# Side-chain edits in a minibinder against a Gp49-like protein

The target is a phage-derived, Gp49-like protein from Pseudomonadota.

Target sequence: MASHALQASLRAYRGDRPAGPAADVPFIRFAHHPYKILYNSANLPPKPVVFVGSALDALRGFPLPARREAGHQIDQVQRGLAPDDWKPMRTVGPGVREIRLRDASGAFRIIYVATFADAIYVLHCFRKQSARTCKADIELATRRYRALTIERKR

Starting binder sequence: MTKAEWIKAEMKAARTRFLLFFETPDEPIAFLRRKKEELIREYPELREVIEESAREIEEDFLEVKRRLSR

Computed backbone of the complex, before any changes:
């Protein structure tokens, strides 16, 4: 059933969203050339993503529509744009942000930092359930941020 | 930045989108192979770089698949 899932996913990427000056080229749909961005030596390339610890596993645990929307929002961050809906997470660390996703099944969160030159670091991904649950999630992201900054100082 | 460095960065960035898009880790391999062929047609002078980058991404997909399968 891979072709059906691929086709459905390609149609899902037909939504248009305006972006900054680097996006004067029309947003490329997934139908045929979802990543056809013409080479321009003046444009900065997108950053890669590093998933800290089990963050990728957590993100793949999101329901498929939320996971695909997460991919879209992370792609914007990789290209130097802000996500559509986010807030700063200064308690986790400087430059840390939380992407806010809404889905029919619930509210989802992605805590990340993009101020390092080499990559976007996804620290933790979770479904928002309760204040106590969010507290544990924030604490995990904080530990991962601190470990990340210690490792980078070497 | 060179075209080779640019195409490597674009492919590496796209990896995340592929890992999140498909229901199972098996599906992105076929899609990656089609994208590889498209990129080689568009940038034939970068064939070797595109092939190596695609191989690295495919290895990543296989590792994700193994981890999810235990």
């Amino acid at each position: 059933m891979a072709s059906h899932a691929l086709q459905a996913s390609l149609r899902a990427y037909r939504g248009d969203r305006p972006a900054g000056p680097a996006a004067d080229v029309p947003f490329i749909r997934f139908a045929h050339h979802p990543y056809k961005i013409l080479y321009n030596s003046a444009n900065l390339p997108p950053k890669p993503v590093v998933f800290v610890g089990s963050a990728l596993d957590a993100l793949r645990g999101f329901p498929l529509p939320a996971r695909r929307e997460a991919g879209h929002q992370i792609d914007q961050v990789q290209r130097g744009l802000a996500p559509d809906d986010w807030k700063p997470m200064r308690t986790v660390g400087p430059g840390v942000r939380e992407i806010r996703l809404r889905d029919a099944s619930g509210a989802f969160r992605i805590i990340y930092v993009a101020t390092f030159a080499d990559a976007i670091y996804v620290l933790h991904c979770f479904r928002k359930q309760s204040a106590r649950t969010c507290k544990a999630d924030i604490e995990l992201a904080t530990r991962r941020y601190r470990a990340l900054t210690i490792e980078r100082k070497r | 930045m060179t075209k080779a460095e640019w195409i490597k960065a674009e492919m590496k960035a796209a990896r995340t989108r592929f890992l999140l898009f498909f229901e199972t880790p098996d599906e992105p391999i076929a899609f990656l192979r089609r994208k590889k062929e498209e990129l080689i047609r568009e940038y034939p002078e970068l064939r070797e770089v595109i092939e190596e980058s695609a191989r690295e991404i495919e290895e990543d997909f296989l590792e994700v698949k193994r981890r999810l399968s235990r």

All structures and effects on binding described here are computed, and none has been tested by experiment.

## 1. W6R+E10F+R17K

With W6R+E10F+R17K in the binder's first helix, predicted affinity falls steeply. In the starting design, binder Trp6 rests against target Leu38 and Tyr39, while binder Glu10 and Arg17 form salt bridges with target Arg79 and Asp75, respectively. The variant has no reliable bound arrangement. It alters hydrophobic and charged contacts together, so no single edit can be blamed. The starting design remains the best design so far.

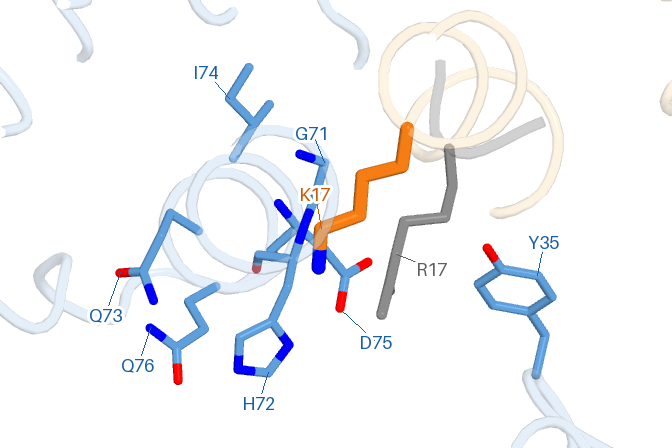
R17K overlaid on the earlier pose near target Gly71, His72 and Asp75, with the old side chain gray, the new one orange and target residues blue. Throughout, dashed lines are the polar contacts of just the one model drawn; only those that persist from model to model count as bonds in the text.

## 2. W6S

W6S makes the modelled interaction much weaker. The binder can no longer be placed on the target with confidence. Serine is small and polar, and probably cannot replace the broad ring surface that tryptophan lays against target Leu38 and Tyr39.

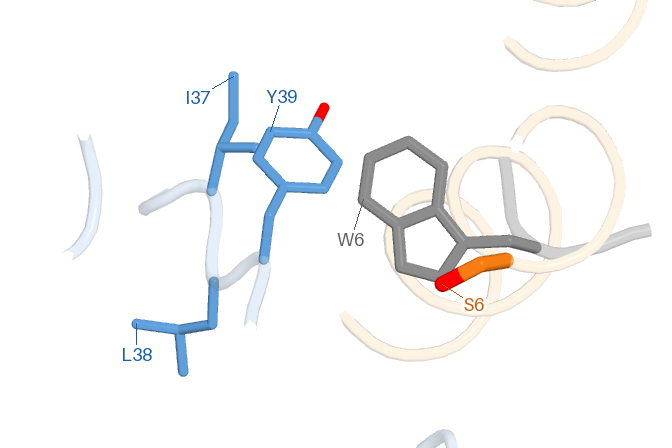
W6S with target Ile37, Leu38 and Tyr39.

## 3. F22W

F22W, in the loop after the binder's first helix, ranks far worse in the prediction. Binder Phe22 hydrogen-bonds through its backbone to target Arg67, whereas Trp22 bonds to and leans on target Arg60. The binder moves, and its Phe21 loses a backbone hydrogen bond to target Arg68. Although other contacts form, the larger ring seems to disturb the way this turn fits the target.

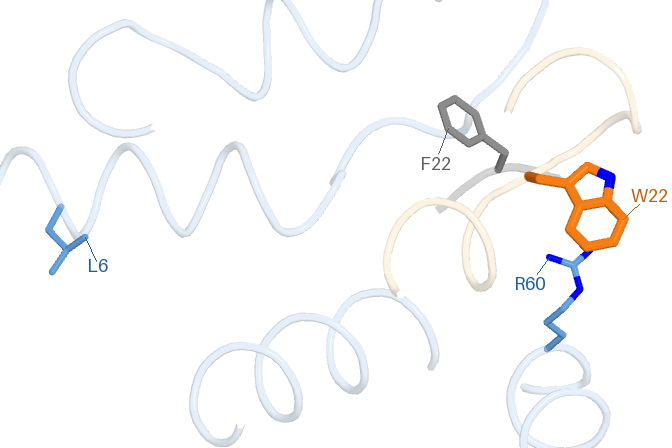
F22W with target Leu6 and Arg60.

## 4. F21V+K35R+E42D

The variant F21V+K35R+E42D comes out behind in the prediction. Binder Val21, at the end of the first helix, still touches target Arg68 but lacks the backbone hydrogen bond that Phe21 makes to it. Binder Phe22 also switches its backbone bond from target Arg67 to Arg60. The two second-helix edits only graze the target, which makes F21V the likeliest cause, though it is not isolated.

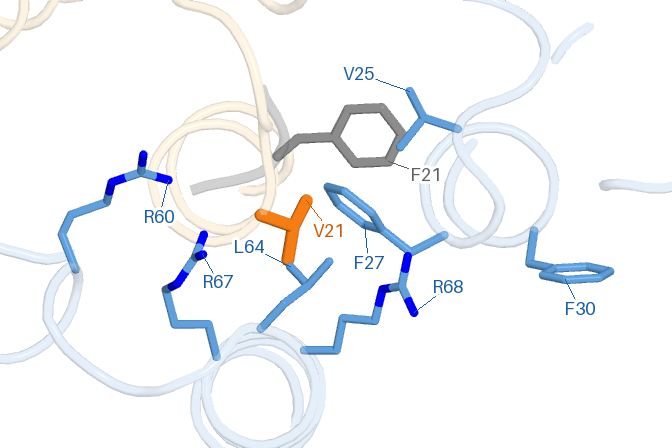
F21V with target Arg60, Leu64, Arg67 and Arg68.

## 5. T2S+W6R+F21E

T2S+W6R+F21E is computed to be unfavorable for binding. Binder position 2, in the N-terminal loop, has little contact before or after. Binder Arg6 keeps target Leu38, gives up Tyr39 and reaches Pro45 and the Asn43 backbone, while binder Glu21 loses the backbone bond to target Arg68. As the binder resettles, its Glu23 gains a salt bridge to target Arg67, but its Arg17 loses the one to target Asp75. Either aromatic replacement could contribute.

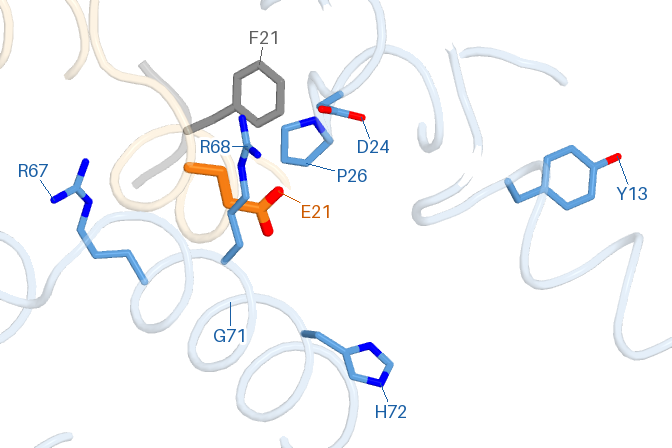
F21E with target Pro26, Arg67 and Arg68.

## 6. W6R

For W6R alone, predicted affinity falls. Binder Arg6 runs along target Ile37, Leu38 and Pro45 and hydrogen-bonds to the Asn43 backbone. The binder is displaced, however, and neither this residue nor its Met1 keeps hold of target Tyr39. A flexible, charged chain appears to be an incomplete substitute for a rigid aromatic ring, even when it adds a hydrogen bond.

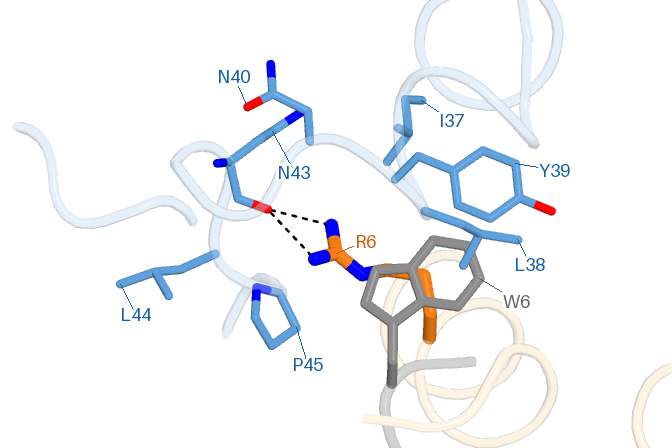
W6R with target Ile37, Leu38, Tyr39, Asn43 and Pro45.

## 7. R17T

R17T weakens the modelled interaction sharply. Binder Arg17, in the first helix, lies against target Tyr13, Gly71 and His72, hydrogen-bonds to Tyr13 and pairs with Asp75. In the repositioned binder, Thr17 touches target Val25 and Pro26 instead. Threonine has neither the reach nor the charge of arginine, and this site probably uses both.

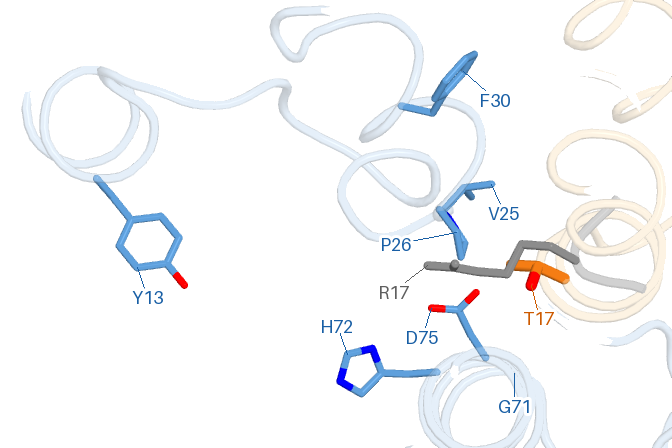
R17T with target Tyr13, Val25, Pro26, His72 and Asp75.

## 8. E10L

The E10L variant ranks worse in predicted binding. Binder Leu10 preserves the glutamate's contact with target Pro46 and adds target Tyr35, but it cannot form the salt bridge to target Arg79, and the binder settles differently. Charge pairing seems to be worth more at this first-helix position than added hydrophobic surface.

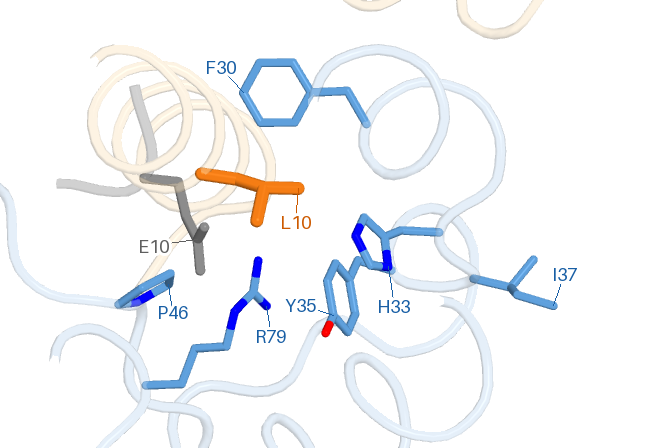
E10L with target Tyr35, Pro46 and Arg79.

## 9. F21E

With F21E alone, the modelled interaction gets weaker. An acid might seem a natural partner for target Arg68, yet binder Glu21 touches it without forming a salt bridge. The backbone bond to that arginine disappears, and binder Phe22 again trades target Arg67 for Arg60. Since the variant carrying valine behaves similarly, the phenyl ring probably helps to seat the end of the helix.

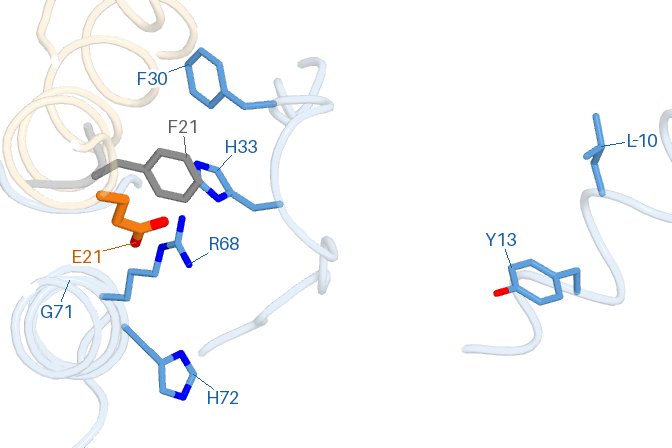
F21E with target Tyr13, Arg68, Gly71 and His72.

## 10. K12S

Predicted affinity drops greatly with K12S. Binder Lys12, in the first helix, lies against Pro48 in a target loop, and the serine variant finds no dependable binding position. Lysine's hydrocarbon stem may cover the proline, and serine is less inclined to form a helix, but the lost contact hardly explains so large an effect.

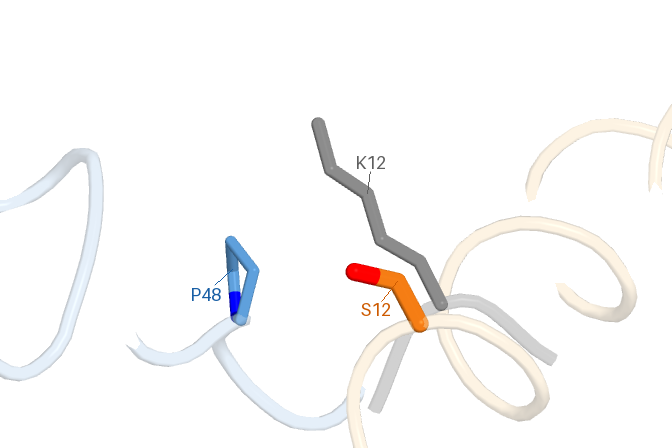
K12S overlaid on the earlier pose beside target Pro48.

## 11. A13S+E27D+E42V

A13S+E27D+E42V comes out far behind in the prediction. Binder positions 27 and 42, in the second helix, make no lasting contact in either form. Binder Ser13 still meets target Pro46 but lacks the backbone bond from Ala13 to target Gln78. The binder also slides, pulling its Arg17 off target Gly71 and His72. A hydroxyl may be unwelcome beside the proline, although all three edits could also destabilize the binder's helices.

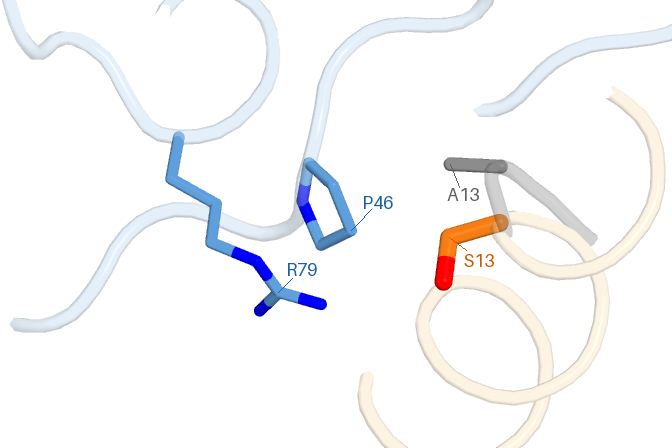
A13S beside target Pro46 and Arg79, with the old binder overlaid on the new pose.

## 12. L20D+F31K+E42F

L20D+F31K+E42F is computed to be strongly unfavorable for binding, and no credible complex emerges. Binder Leu20, late in the first helix, normally nestles among target Leu59, Arg67 and Gly71, where burying an aspartate would probably be costly. Binder Phe31 and Glu42 have no consistent target contact, but replacing them could affect the fold, so the cause remains uncertain.

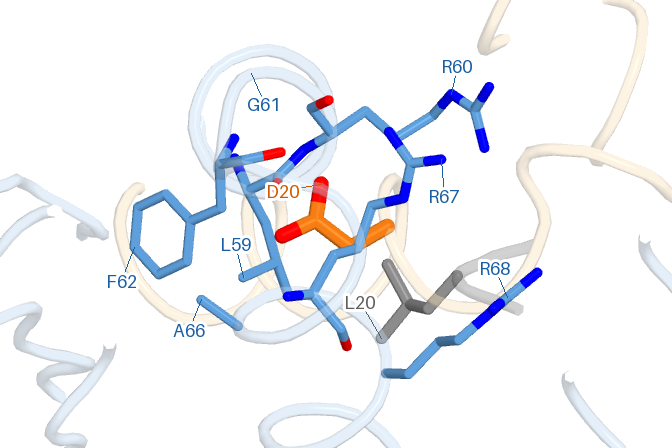
L20D overlaid on the earlier pose near target Leu59, Arg60 and Arg67.

## 13. W6L

Under W6L, predicted affinity falls. Binder Leu6 retains target Leu38 and picks up Pro34, but target Tyr39 loses both its contact with this position and its hydrogen bond to binder Met1. Hydrophobicity alone is apparently insufficient. Together with the serine and arginine results, this points to the size and flat shape of tryptophan.

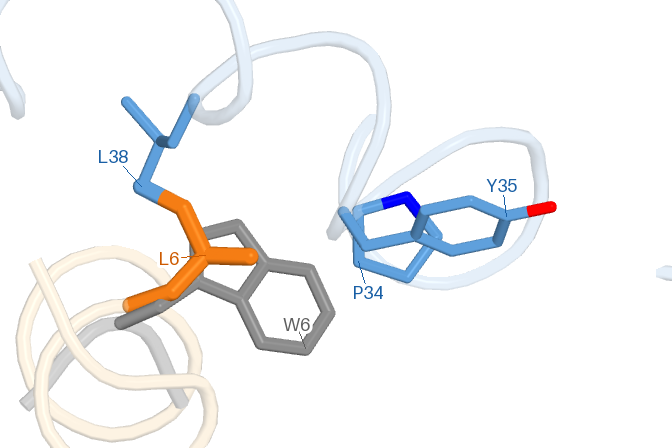
W6L beside target Pro34, Tyr35 and Leu38, with the old binder overlaid on the new pose.

## 14. A13V+L20A+F21A

The combination A13V+L20A+F21A ranks much worse in the prediction and leaves the binder's placement unresolved. The alanines strip away side chains that meet target Leu59, Arg67, Arg68 and Gly71, while valine adds branched bulk next to target Pro46. Lost surface and crowding are both plausible causes. The starting design is still the best design so far.

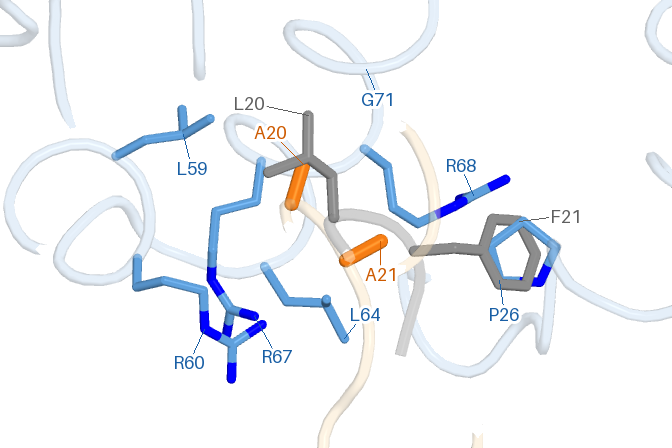
L20A and F21A with target Leu59, Arg67, Arg68 and Gly71.

## 15. I7L+A14S+R34M

With I7L+A14S+R34M, predicted affinity rises. Binder positions 7 and 14, in the first helix, have no persistent target contact before or after. In the second helix, binder Met34 meets target Leu10, which Arg34 did not, and binder Phe22 and Glu27 now engage target Ser9. The bond from binder Glu23 to target Arg60 is lost, as is the salt bridge from binder Arg67 to target Asp57.

A nonpolar methionine may help the binder approach the target's N-terminal helix, but the edits are not tested separately. All three are carried forward in what is now the best design so far.

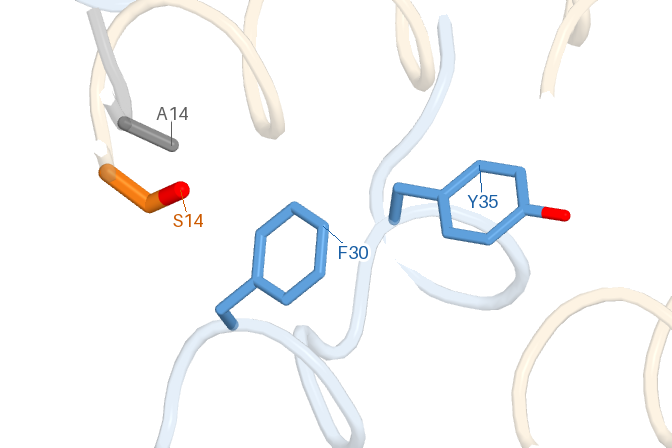
A14S with target Phe30 and Tyr35.

## 16. W6S

W6S, applied to the updated binder, is computed to be unfavorable for binding. Binder Trp6 here rests against target Tyr35. Ser6 instead hydrogen-bonds to the target Leu38 backbone, and binder Leu7 and Ser14 take up contacts with target Ile37 and Tyr35, respectively. These may explain why the penalty is milder than in variant 2, but tryptophan is still preferred and is retained.

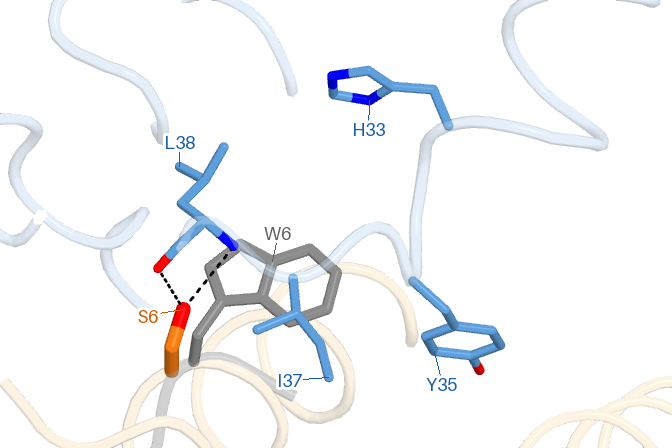
W6S with target Tyr35, Ile37 and Leu38.

## 17. A30E

With A30E, the modelled interaction gets stronger. Binder Ala30, in the second helix, only brushes target Leu6, whereas the longer, polar Glu30 hydrogen-bonds to target Ser3. Binder Phe31 now contacts target Leu6, and the salt bridge from binder Arg67 to target Asp57 returns. The new bond plausibly steadies the second helix against the target's N-terminal segment. The edit is kept, making this the best design so far.

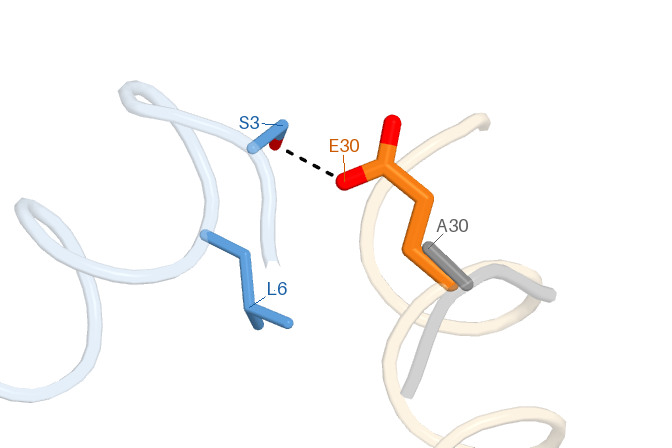
A30E with target Ser3 and Leu6.

## 18. W6R+K12R+F21E

W6R+K12R+F21E ranks far worse in predicted binding. Binder Arg6 touches target Leu38 and again bonds to the Asn43 backbone, and binder Arg12 maintains the contact with target Pro48. Binder Glu21 loses target Tyr13 and the backbone bond to target Arg68. Nearby, binder Leu20, Phe22 and Phe31 lose target Gly71, Leu10 and Leu6, respectively, despite a new salt bridge from binder Glu23 to target Arg67. W6R and F21E are each unfavorable alone in the starting design, so their costs may add, while the share of K12R is unknown.

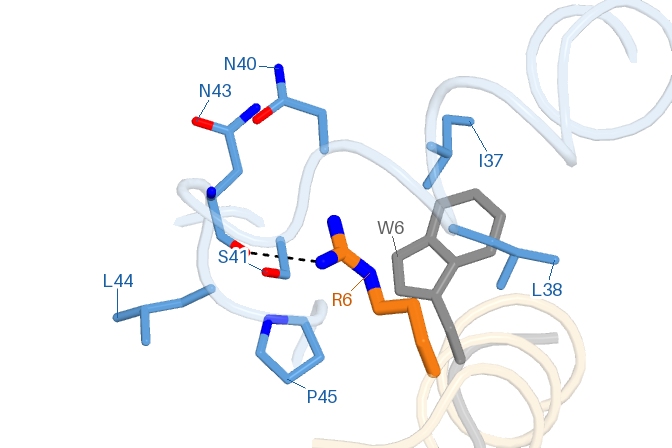
W6R with target Leu38, Asn43 and Pro45.

## The final design and what the target favors

The best design overall is variant 17, which carries I7L+A14S+A30E+R34M. It ranks far better in predicted binding than the starting design, and its interface is modelled with confidence.

Final binder sequence: MTKAEWLKAEMKASRTRFLLFFETPDEPIEFLRMKKEELIREYPELREVIEESAREIEEDFLEVKRRLSR

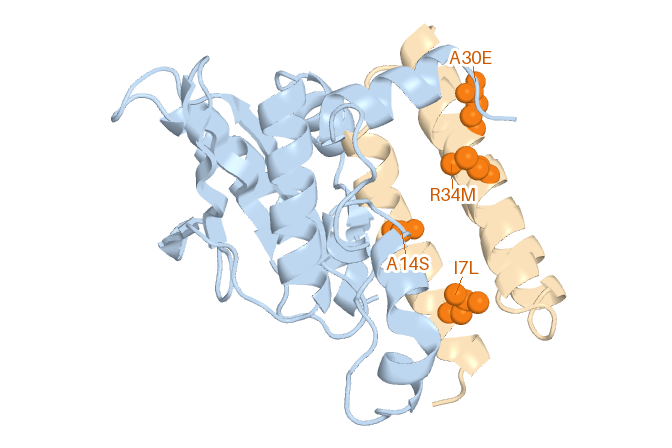
The final complex, with the target pale blue, the binder pale orange and side chains that differ from the start as orange spheres.

The predictions favor a binder whose first helix and following loop carry the core of the interface. Single edits support a large aromatic at binder position 6 near target Leu38, an acid at 10 for target Arg79, lysine at 12 against target Pro48, and arginine at 17 for target Asp75. They also support phenylalanine at binder positions 21 and 22, whose backbones bond to target Arg68 and Arg67. Combined edits suggest, less firmly, keeping a small nonpolar residue at binder position 13 and leucine at 20.

The predicted gains accompany an extension of this interface to the binder's second helix. Binder Glu27 and Glu30 hydrogen-bond to target Ser9 and Ser3, while binder Phe22 and Phe31 cover target Leu6 and Leu10. Of the retained edits, only A30E has support in isolation, and the contact from binder Met34 to target Leu10 does not persist in the final model.

The predictions disfavor shortening the side chains at binder positions 6, 12 and 17, removing the charge at 10, and enlarging the ring at 22. They also argue against exchanging the aromatics at 6 and 21 for charged residues, even where a polar partner on the target lies close by.